# Edits to a minibinder against a Clostridiaceae universal stress protein

The target was a universal stress protein from Clostridiaceae.

Target sequence: MKKILIAYDGSKYANKALFKGSEIAEKFGSDLKILYVIDDTPYRKGLIEADAAFQKLKEAVLEKSQEILEKGLKNLENFSGKIDSAIEFGHPAHKIIDVAEKEEMDLIVMSNRGLGSFQKVMLGSVSHKVLSHSKVPVLIVK

Starting minibinder: MKKEEEEEEEKKFEKRFKTAKEVVKELKKLDKDGKIVGIAVKDPKDNMIRVIDANGKVSKKKK

Predicted complex (target, then binder):
Amino acid sequence: MKKILIAYDGSKYANKALFKGSEIAEKFGSDLKILYVIDDTPYRKGLIEADAAFQKLKEAVLEKSQEILEKGLKNLENFSGKIDSAIEFGHPAHKIIDVAEKEEMDLIVMSNRGLGSFQKVMLGSVSHKVLSHSKVPVLIVK
Amino acid sequence: MKKEEEEEEEKKFEKRFKTAKEVVKELKKLDKDGKIVGIAVKDPKDNMIRVIDANGKVSKKKK
Repeated sequence: MKKILIAYDGSKYANKALFKGSEIAEKFGSDLKILYVIDDTPYRKGLIEADAAFQKLKEAVLEKSQEILEKGLKNLENFSGKIDSAIEFGHPAHKIIDVAEKEEMDLIVMSNRGLGSFQKVMLGSVSHKVLSHSKVPVLIVK
Repeated sequence: MKKEEEEEEEKKFEKRFKTAKEVVKELKKLDKDGKIVGIAVKDPKDNMIRVIDANGKVSKKKK
């Protein structure tokens, strides 16, 4: 167990995955990668042709995502191994699976609840898609 | 060519599944508040999902 990928979006659920994933990585002497995926589907559907306005929107979203990711990384200041992080644009589930395989991650850590969880739904849509399609093992934290 | 790729994927799955079982064993000692649901990994042989629950019990699921 050399490398663990933690999917992160700054939510309280993602923070549970962050803390549990770091505890696991510490136990196994693993390095961490924290991946924040910006879902770019809304931007692709919004056909805004003014390059400057679109670039300004992307920059604002990226800046906000960087702030969220940085706050999460501060919670890992005492982690013994290496921490790498990245922000990617794309479909969250697809990007998580792709990064995990391309970078040869040994484990993906995710929460069982994402944004907008209801009493009847135990998994978020991203977590369910990753769990259903990933060849890399997926640990679900509640 | 395709046969060789399938054998490589099966070999990767067996290694990953063995590692996942070891992870669950260690997590059982560490996860005293029961926050772990389990580990899932896709088996390339039948495209079914192998699930190892927090107690180490293995089951199979369709997507």

All structures and binding outcomes described here were predicted by computation rather than measured.

## Ile49→Ser

Ile49, on the binder's second strand, rested against target Ser132. With serine in its place, computed binding went down. Ser49 made a hydrogen bond to the backbone of target Leu131, but this apparently did not repay the lost nonpolar packing. The starting design remained the incumbent.

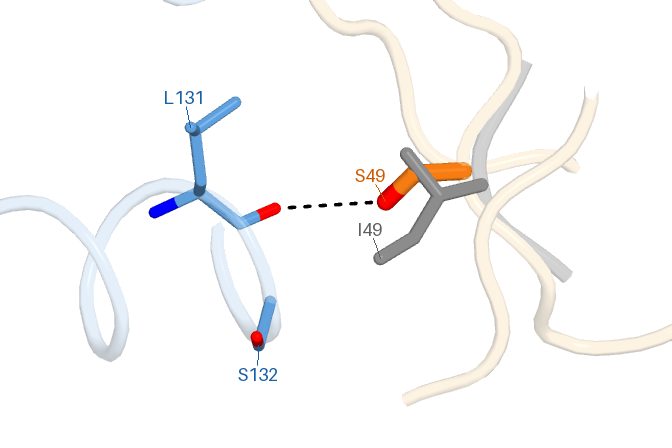
Ile49→Ser beside target Leu131 and Ser132, with the old side chain gray, the new one orange and target residues blue. Each close-up shows one of several predicted models, with close polar atoms joined by dashes; the discussion ignores those that don't recur across predictions.

## Arg16→Lys

From the binder's first helix, Arg16 hydrogen-bonded to the backbone of target Lys135 and lay along Lys135, Val136 and Pro137. Predicted affinity was far lower with lysine, and the edit was dropped. Lys16 kept the hydrogen bond but packed only on Pro137. Binder Glu9 also lost its salt bridge to target Lys135, while binder Lys42 gained a hydrogen bond to the target backbone. Positive charge alone seemed a poor substitute for arginine's long, flat-ended side chain.

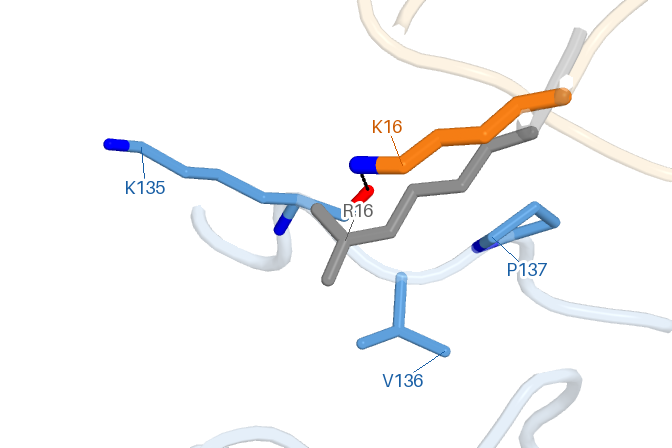
Arg16→Lys with target Lys135, Val136 and Pro137.

## Arg16→Tyr

This variant put an aromatic ring where binder Arg16 met the same target loop. The edit was predicted to destabilize the complex, so arginine stayed. Tyr16 preserved the packing on target Lys135, Val136 and Pro137 but lacked the backbone hydrogen bond. Together with the lysine result, this suggested that the site needed both interactions.

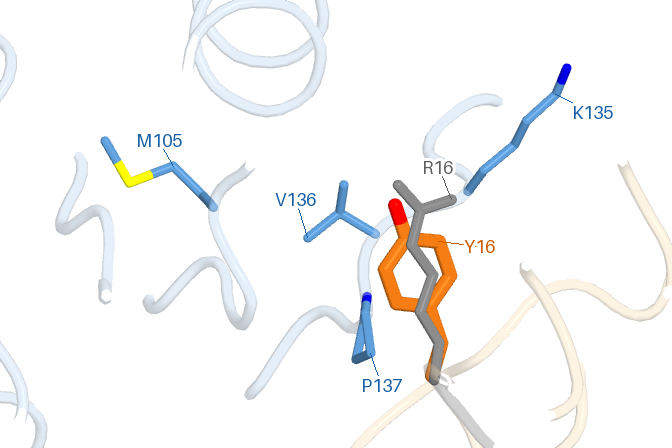
Arg16→Tyr with target Met105, Lys135, Val136 and Pro137.

## Asp31→Asn, Gly38→Val and Lys63→Asp

In the binder, loop residue Asp31 formed a salt bridge with target Lys20, first-strand Gly38 paired with the backbone of target Ile140, and terminal Lys63 grazed target Ser132. The modelled interaction got weaker, and the incumbent stood. Val38 kept the pairing and added packing on Ile140, and Asp63 settled on Ser132, but Asn31 found no steady partner. Binder Arg16 traded its backbone hydrogen bond for a salt bridge to target Glu101. The lost polar contacts may have mattered, though no edit was isolated.

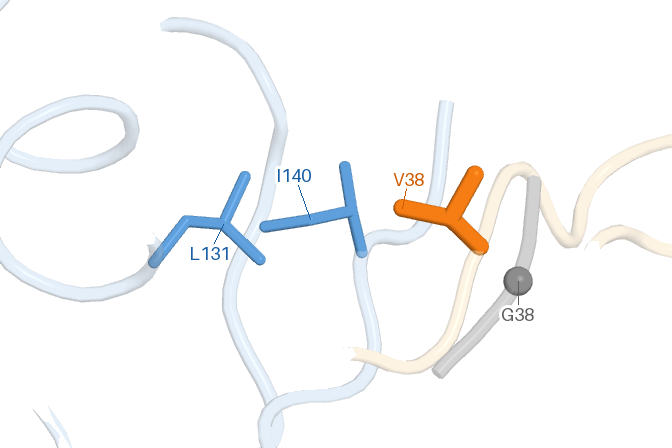
Gly38→Val with target Leu131 and Ile140.

## Leu27→Tyr, Ile39→Leu and Ala40→Val

The binder's helical Leu27 packed on target Ile24 and Leu139. On its first strand, Ile39 touched target Pro137 and Leu139, while Ala40 touched Leu131 and paired with the backbone of Val138. Computed binding fell sharply, and none of the edits was kept. The variant could not be placed on the target with confidence, leaving no reliable contacts to explain the fall. Reshaping these neighbors together may have spoiled the hydrophobic fit.

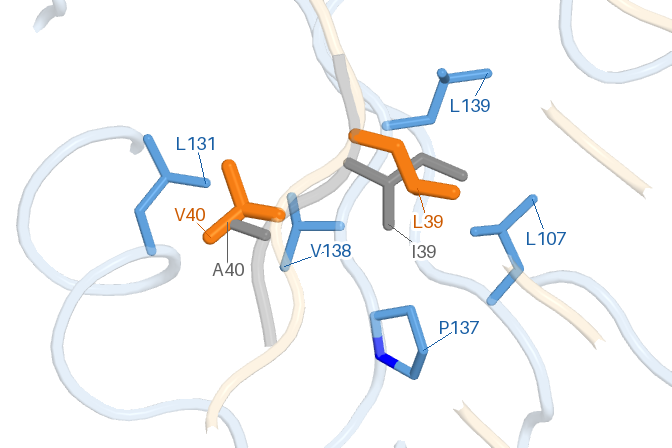
Ile39→Leu and Ala40→Val with target Leu107, Leu131, Pro137, Val138 and Leu139.

## Leu30→Gln

Leu30, late in the binder's first helix, leaned on target Lys27. Glutamine left predicted affinity essentially unchanged and was not adopted. Gln30 made the same contact, suggesting that a polar side chain could lie along the lysine about as well as a nonpolar one.

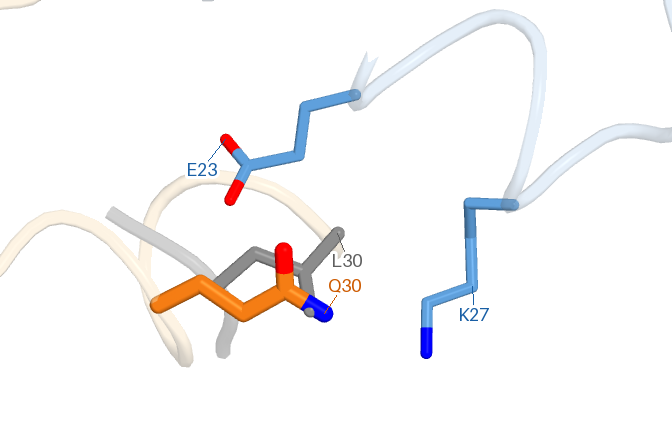
Leu30→Gln with target Glu23 and Lys27.

## Leu30→Asn

The shorter amide was then tried in place of binder Leu30, against target Lys27. Computed binding held steady, and the incumbent kept its leucine. Asn30 still reached the lysine, so the position appeared tolerant of modest changes in length and polarity.

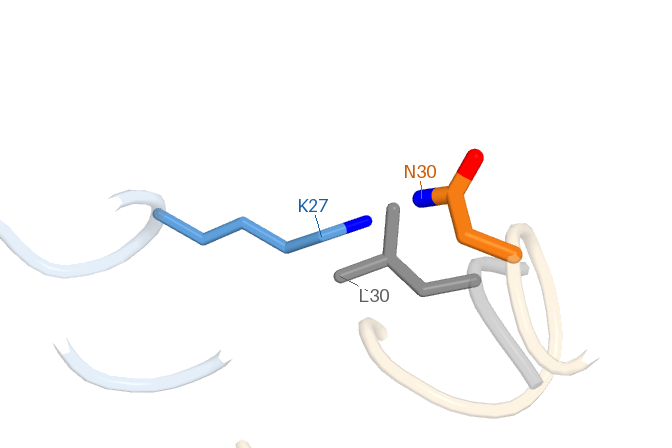
Leu30→Asn with target Lys27.

## Ala40→Gln

Binder Ala40 offered only a methyl group to target Leu131 while its backbone paired with Val138. With glutamine, the modelled interaction got weaker, and the edit was set aside. Gln40 retained both contacts, and binder Arg16 even gained a salt bridge to target Glu101. The contacts did not explain the decline, although a polar amide may have been ill suited to these nonpolar surroundings.

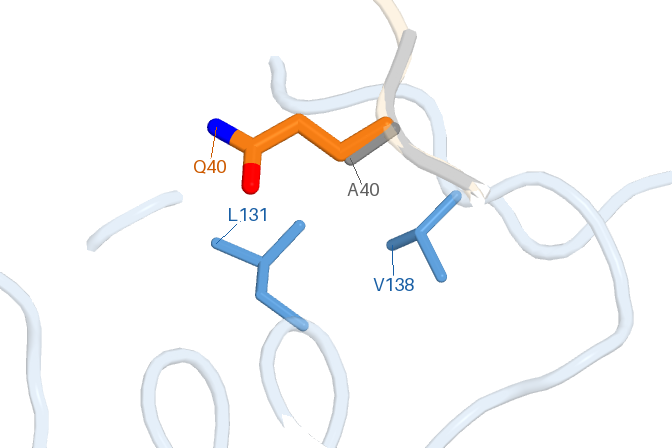
Ala40→Gln with target Leu131 and Val138.

## Ala40→Trp

Next, a large aromatic side chain replaced binder Ala40 beside target Leu131. Predicted affinity was higher, and this variant became the incumbent. Trp40 kept the Val138 pairing and spanned target Leu131 and Ile140, probably covering hydrophobic surface that alanine could not reach. Binder Thr19 and Val23 also met target Met1. The salt bridge from binder Arg16 to target Glu101 appeared too, but having also formed with glutamine, it was a less likely explanation.

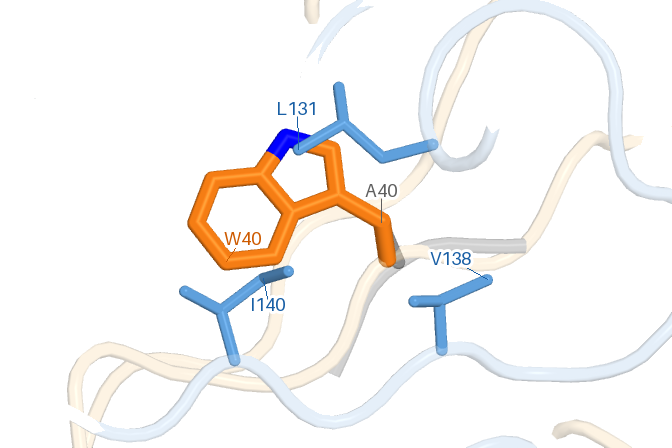
Ala40→Trp with target Leu131, Val138 and Ile140.

## Glu22→Thr, Glu26→Asp and Lys63→Ile

On the binder's first helix, Glu22 brushed target Phe28 and Glu26 packed against it, while Lys63 now lay on target His133. The edits were predicted neither to stabilize nor to destabilize the complex appreciably, and were not retained. Thr22 had no steady contact, Asp26 stayed on Phe28, and Ile63 shifted to Ser132. A new salt bridge from binder Asp33 to target Lys20 may have offset packing lost by binder Thr19 and Leu27.

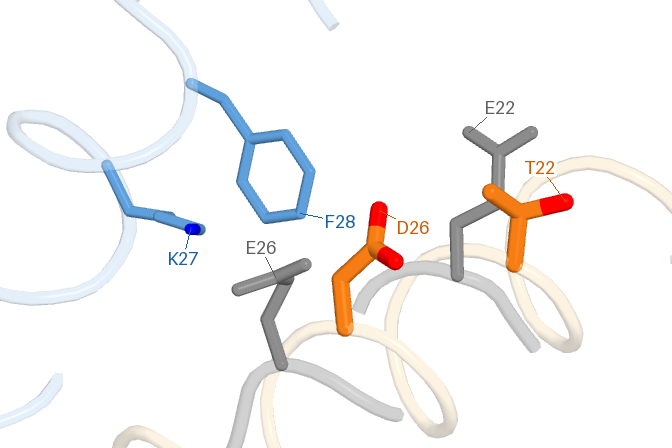
Glu26→Asp and Glu22→Thr with target Lys27 and Phe28.

## Ile36→Tyr, Trp40→Ile and Lys63→Tyr

Binder Ile36, in the loop before the first strand, touched target Lys20 and Leu139. Binder Trp40 covered target Leu131 and Ile140, and Lys63 touched target His133. The modelled interaction got much weaker, leaving the incumbent in place. Tyr36 contacted only Leu139, Ile40 fell short of Ile140, and Tyr63 moved onto His128 and Leu131. Losing the tryptophan's reach was a plausible cause, but the other edits could have contributed.

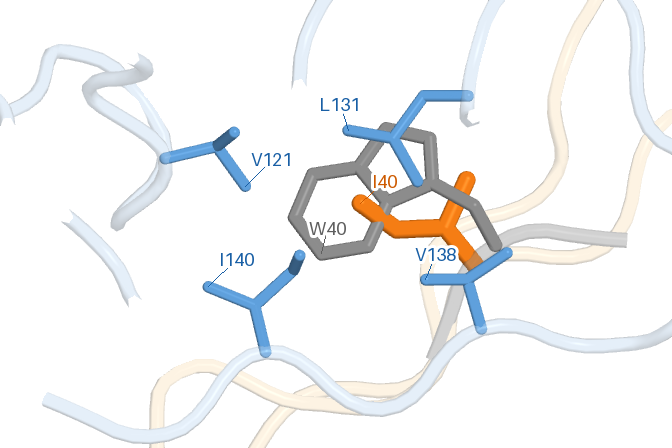
Trp40→Ile with target Val121, Leu131, Val138 and Ile140.

## Ala20→Tyr, Glu26→Ser and Val41→Thr

The binder's helical Ala20 just reached target Pro137, on which its strand residue Val41 packed, and Glu26 lay against target Phe28. Predicted affinity dropped steeply, and the variant was discarded. Tyr20 packed on target Met1 and Pro137 and hydrogen-bonded to the backbone of Asp106. Thr41 stayed on Pro137, while Ser26 only skimmed target Lys27 and Phe28. Binder Arg16 lost its hold on target Glu101, Lys135 and Val136. The tyrosine, one helical turn away, may have displaced it, though the combined edits left this uncertain.

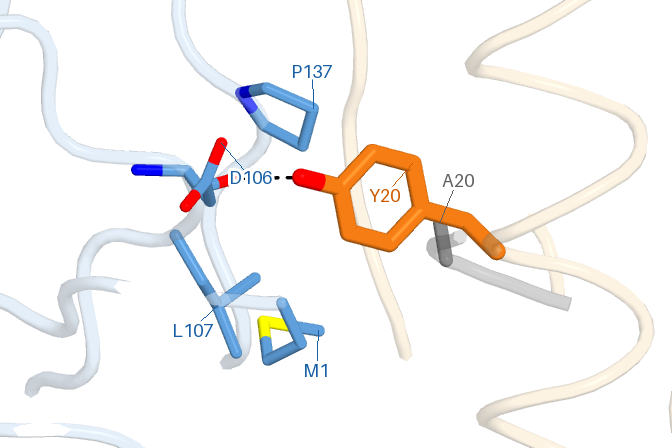
Ala20→Tyr with target Met1, Asp106, Leu107 and Pro137.

## Lys63→Leu

The binder's last residue, Lys63, rested on target His133. Leucine made no appreciable difference to computed binding, so the incumbent was unchanged. Leu63 packed on target Leu131 and Ser132 instead, perhaps an even exchange at a mobile chain end.

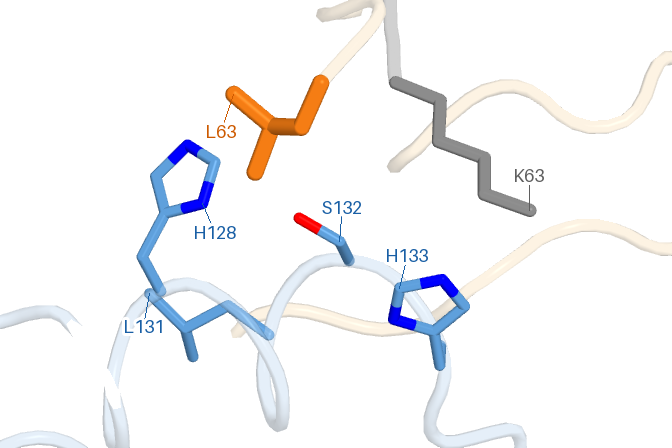
Lys63→Leu with target His128, Leu131, Ser132 and His133.

## Glu22→Arg, Leu27→Met and Lys35→Asp

Binder Glu22 made glancing contact with target Phe28, and binder Leu27 packed on target Ile24 and Leu139. The binder's loop residue Lys35 paired with the backbone of target Lys142 but sat close to the like charge of target Lys16. These edits were predicted to stabilize the complex, and all were carried forward. Arg22 packed on Phe28, Met27 touched only Ile24, and Asp35 kept the pairing while forming a salt bridge with Lys16. Turning repulsion into attraction was a likely contributor, although it was not tested alone.

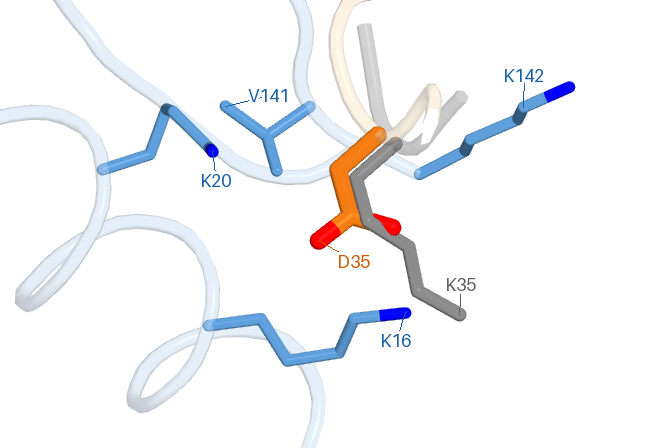
Lys35→Asp with target Lys16, Lys20, Val141 and Lys142.

## Arg22→Glu, Ile36→Val and Ile49→Val

In the new incumbent, Arg22 lay on target Phe28, Ile36 on target Lys20 and Leu139, and Ile49 on target Ser132. Predicted affinity stayed about level, and the edits were not kept. Both valines preserved the isoleucines' contacts, whereas Glu22 drew back to the fringe of Phe28. This hinted that Arg22 had contributed little to the preceding gain, unless the valines masked its loss.

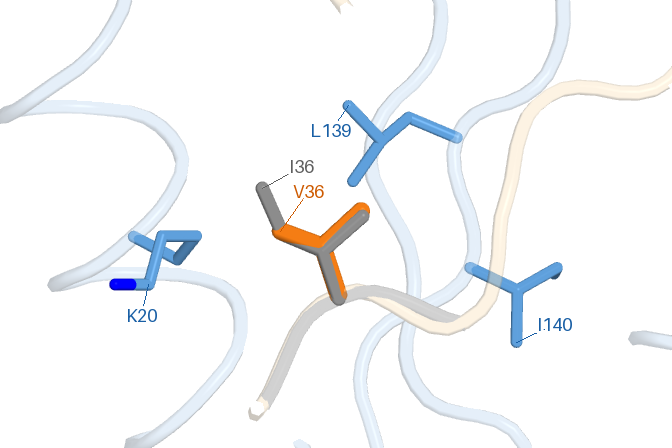
Ile36→Val with target Lys20, Leu139 and Ile140.

## Thr19→Leu, Ile36→Phe and Lys63→Leu

The binder's helical Thr19 touched target Met1, its Ile36 touched target Lys20 and Leu139, and its Lys63 now sat on target Ser132. Computed binding went up, making this variant the incumbent. Leu19 packed on Met1, Phe36 on Leu139, and Leu63 on Leu131 and Ser132. Binder Met27 gained target Lys20 and Leu139, although binder Arg16 lost its Glu101 salt bridge and Ile49 left Ser132. Since Lys63→Leu alone had been neutral earlier, better hydrophobic packing around positions 19 and 36 was the likelier reason.

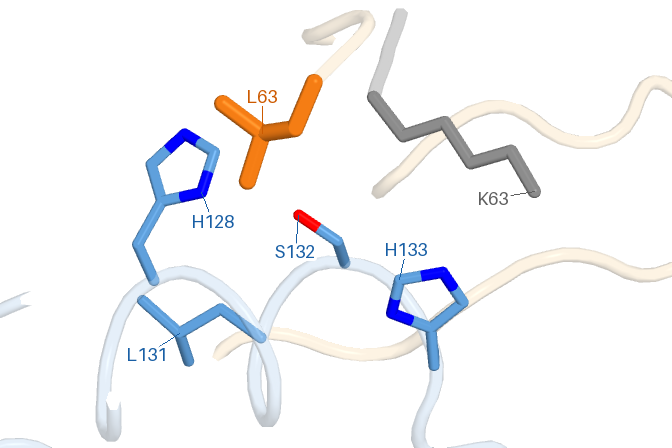
Lys63→Leu, one of this variant's edits, with target His128, Leu131, Ser132 and His133.

## The final design

That last variant was the best overall, with a confidently modelled interface and far higher predicted affinity than the start. It carried Thr19→Leu, Glu22→Arg, Leu27→Met, Lys35→Asp, Ile36→Phe, Ala40→Trp and Lys63→Leu.

Final sequence: MKKEEEEEEEKKFEKRFKLAKRVVKEMKKLDKDGDFVGIWVKDPKDNMIRVIDANGKVSKKKL

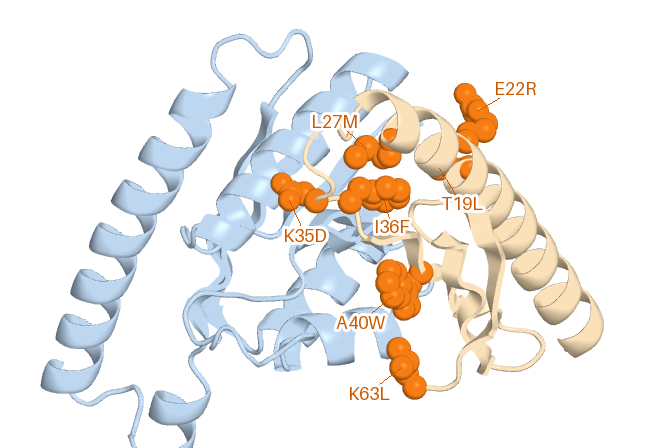
The final complex, with the target pale blue, the binder pale orange and side chains that differ from the start shown as orange spheres.

## What this target wants from a binder

The predictions favored a binder whose residues 35 to 40 paired backbone to backbone with target Val138, Ile140 and Lys142. Tryptophan at binder position 40, covering target Leu131 and Ile140, was the only single edit to raise predicted affinity. Nonpolar side chains at binder positions 19, 23, 27, 36, 39 and 41 lined the target surface formed by Met1, Ile24, Phe28, Pro137 and Leu139.

Around this core, the models favored arginine at binder position 16, for both packing and hydrogen bonding to the loop at target Lys135. The best design also placed acidic residues at binder positions 9, 31 and 35, facing target Lys135, Lys20 and Lys16 respectively. Binder positions 30 and 63, and probably 22, were more forgiving.

The predictions argued against lysine or tyrosine at binder position 16, glutamine at 40 and serine at 49. On the less certain evidence of combined edits, they also disfavored valine or isoleucine at 40, tyrosine at 20 or 27, removing the charge at 31, and a positive charge at 35.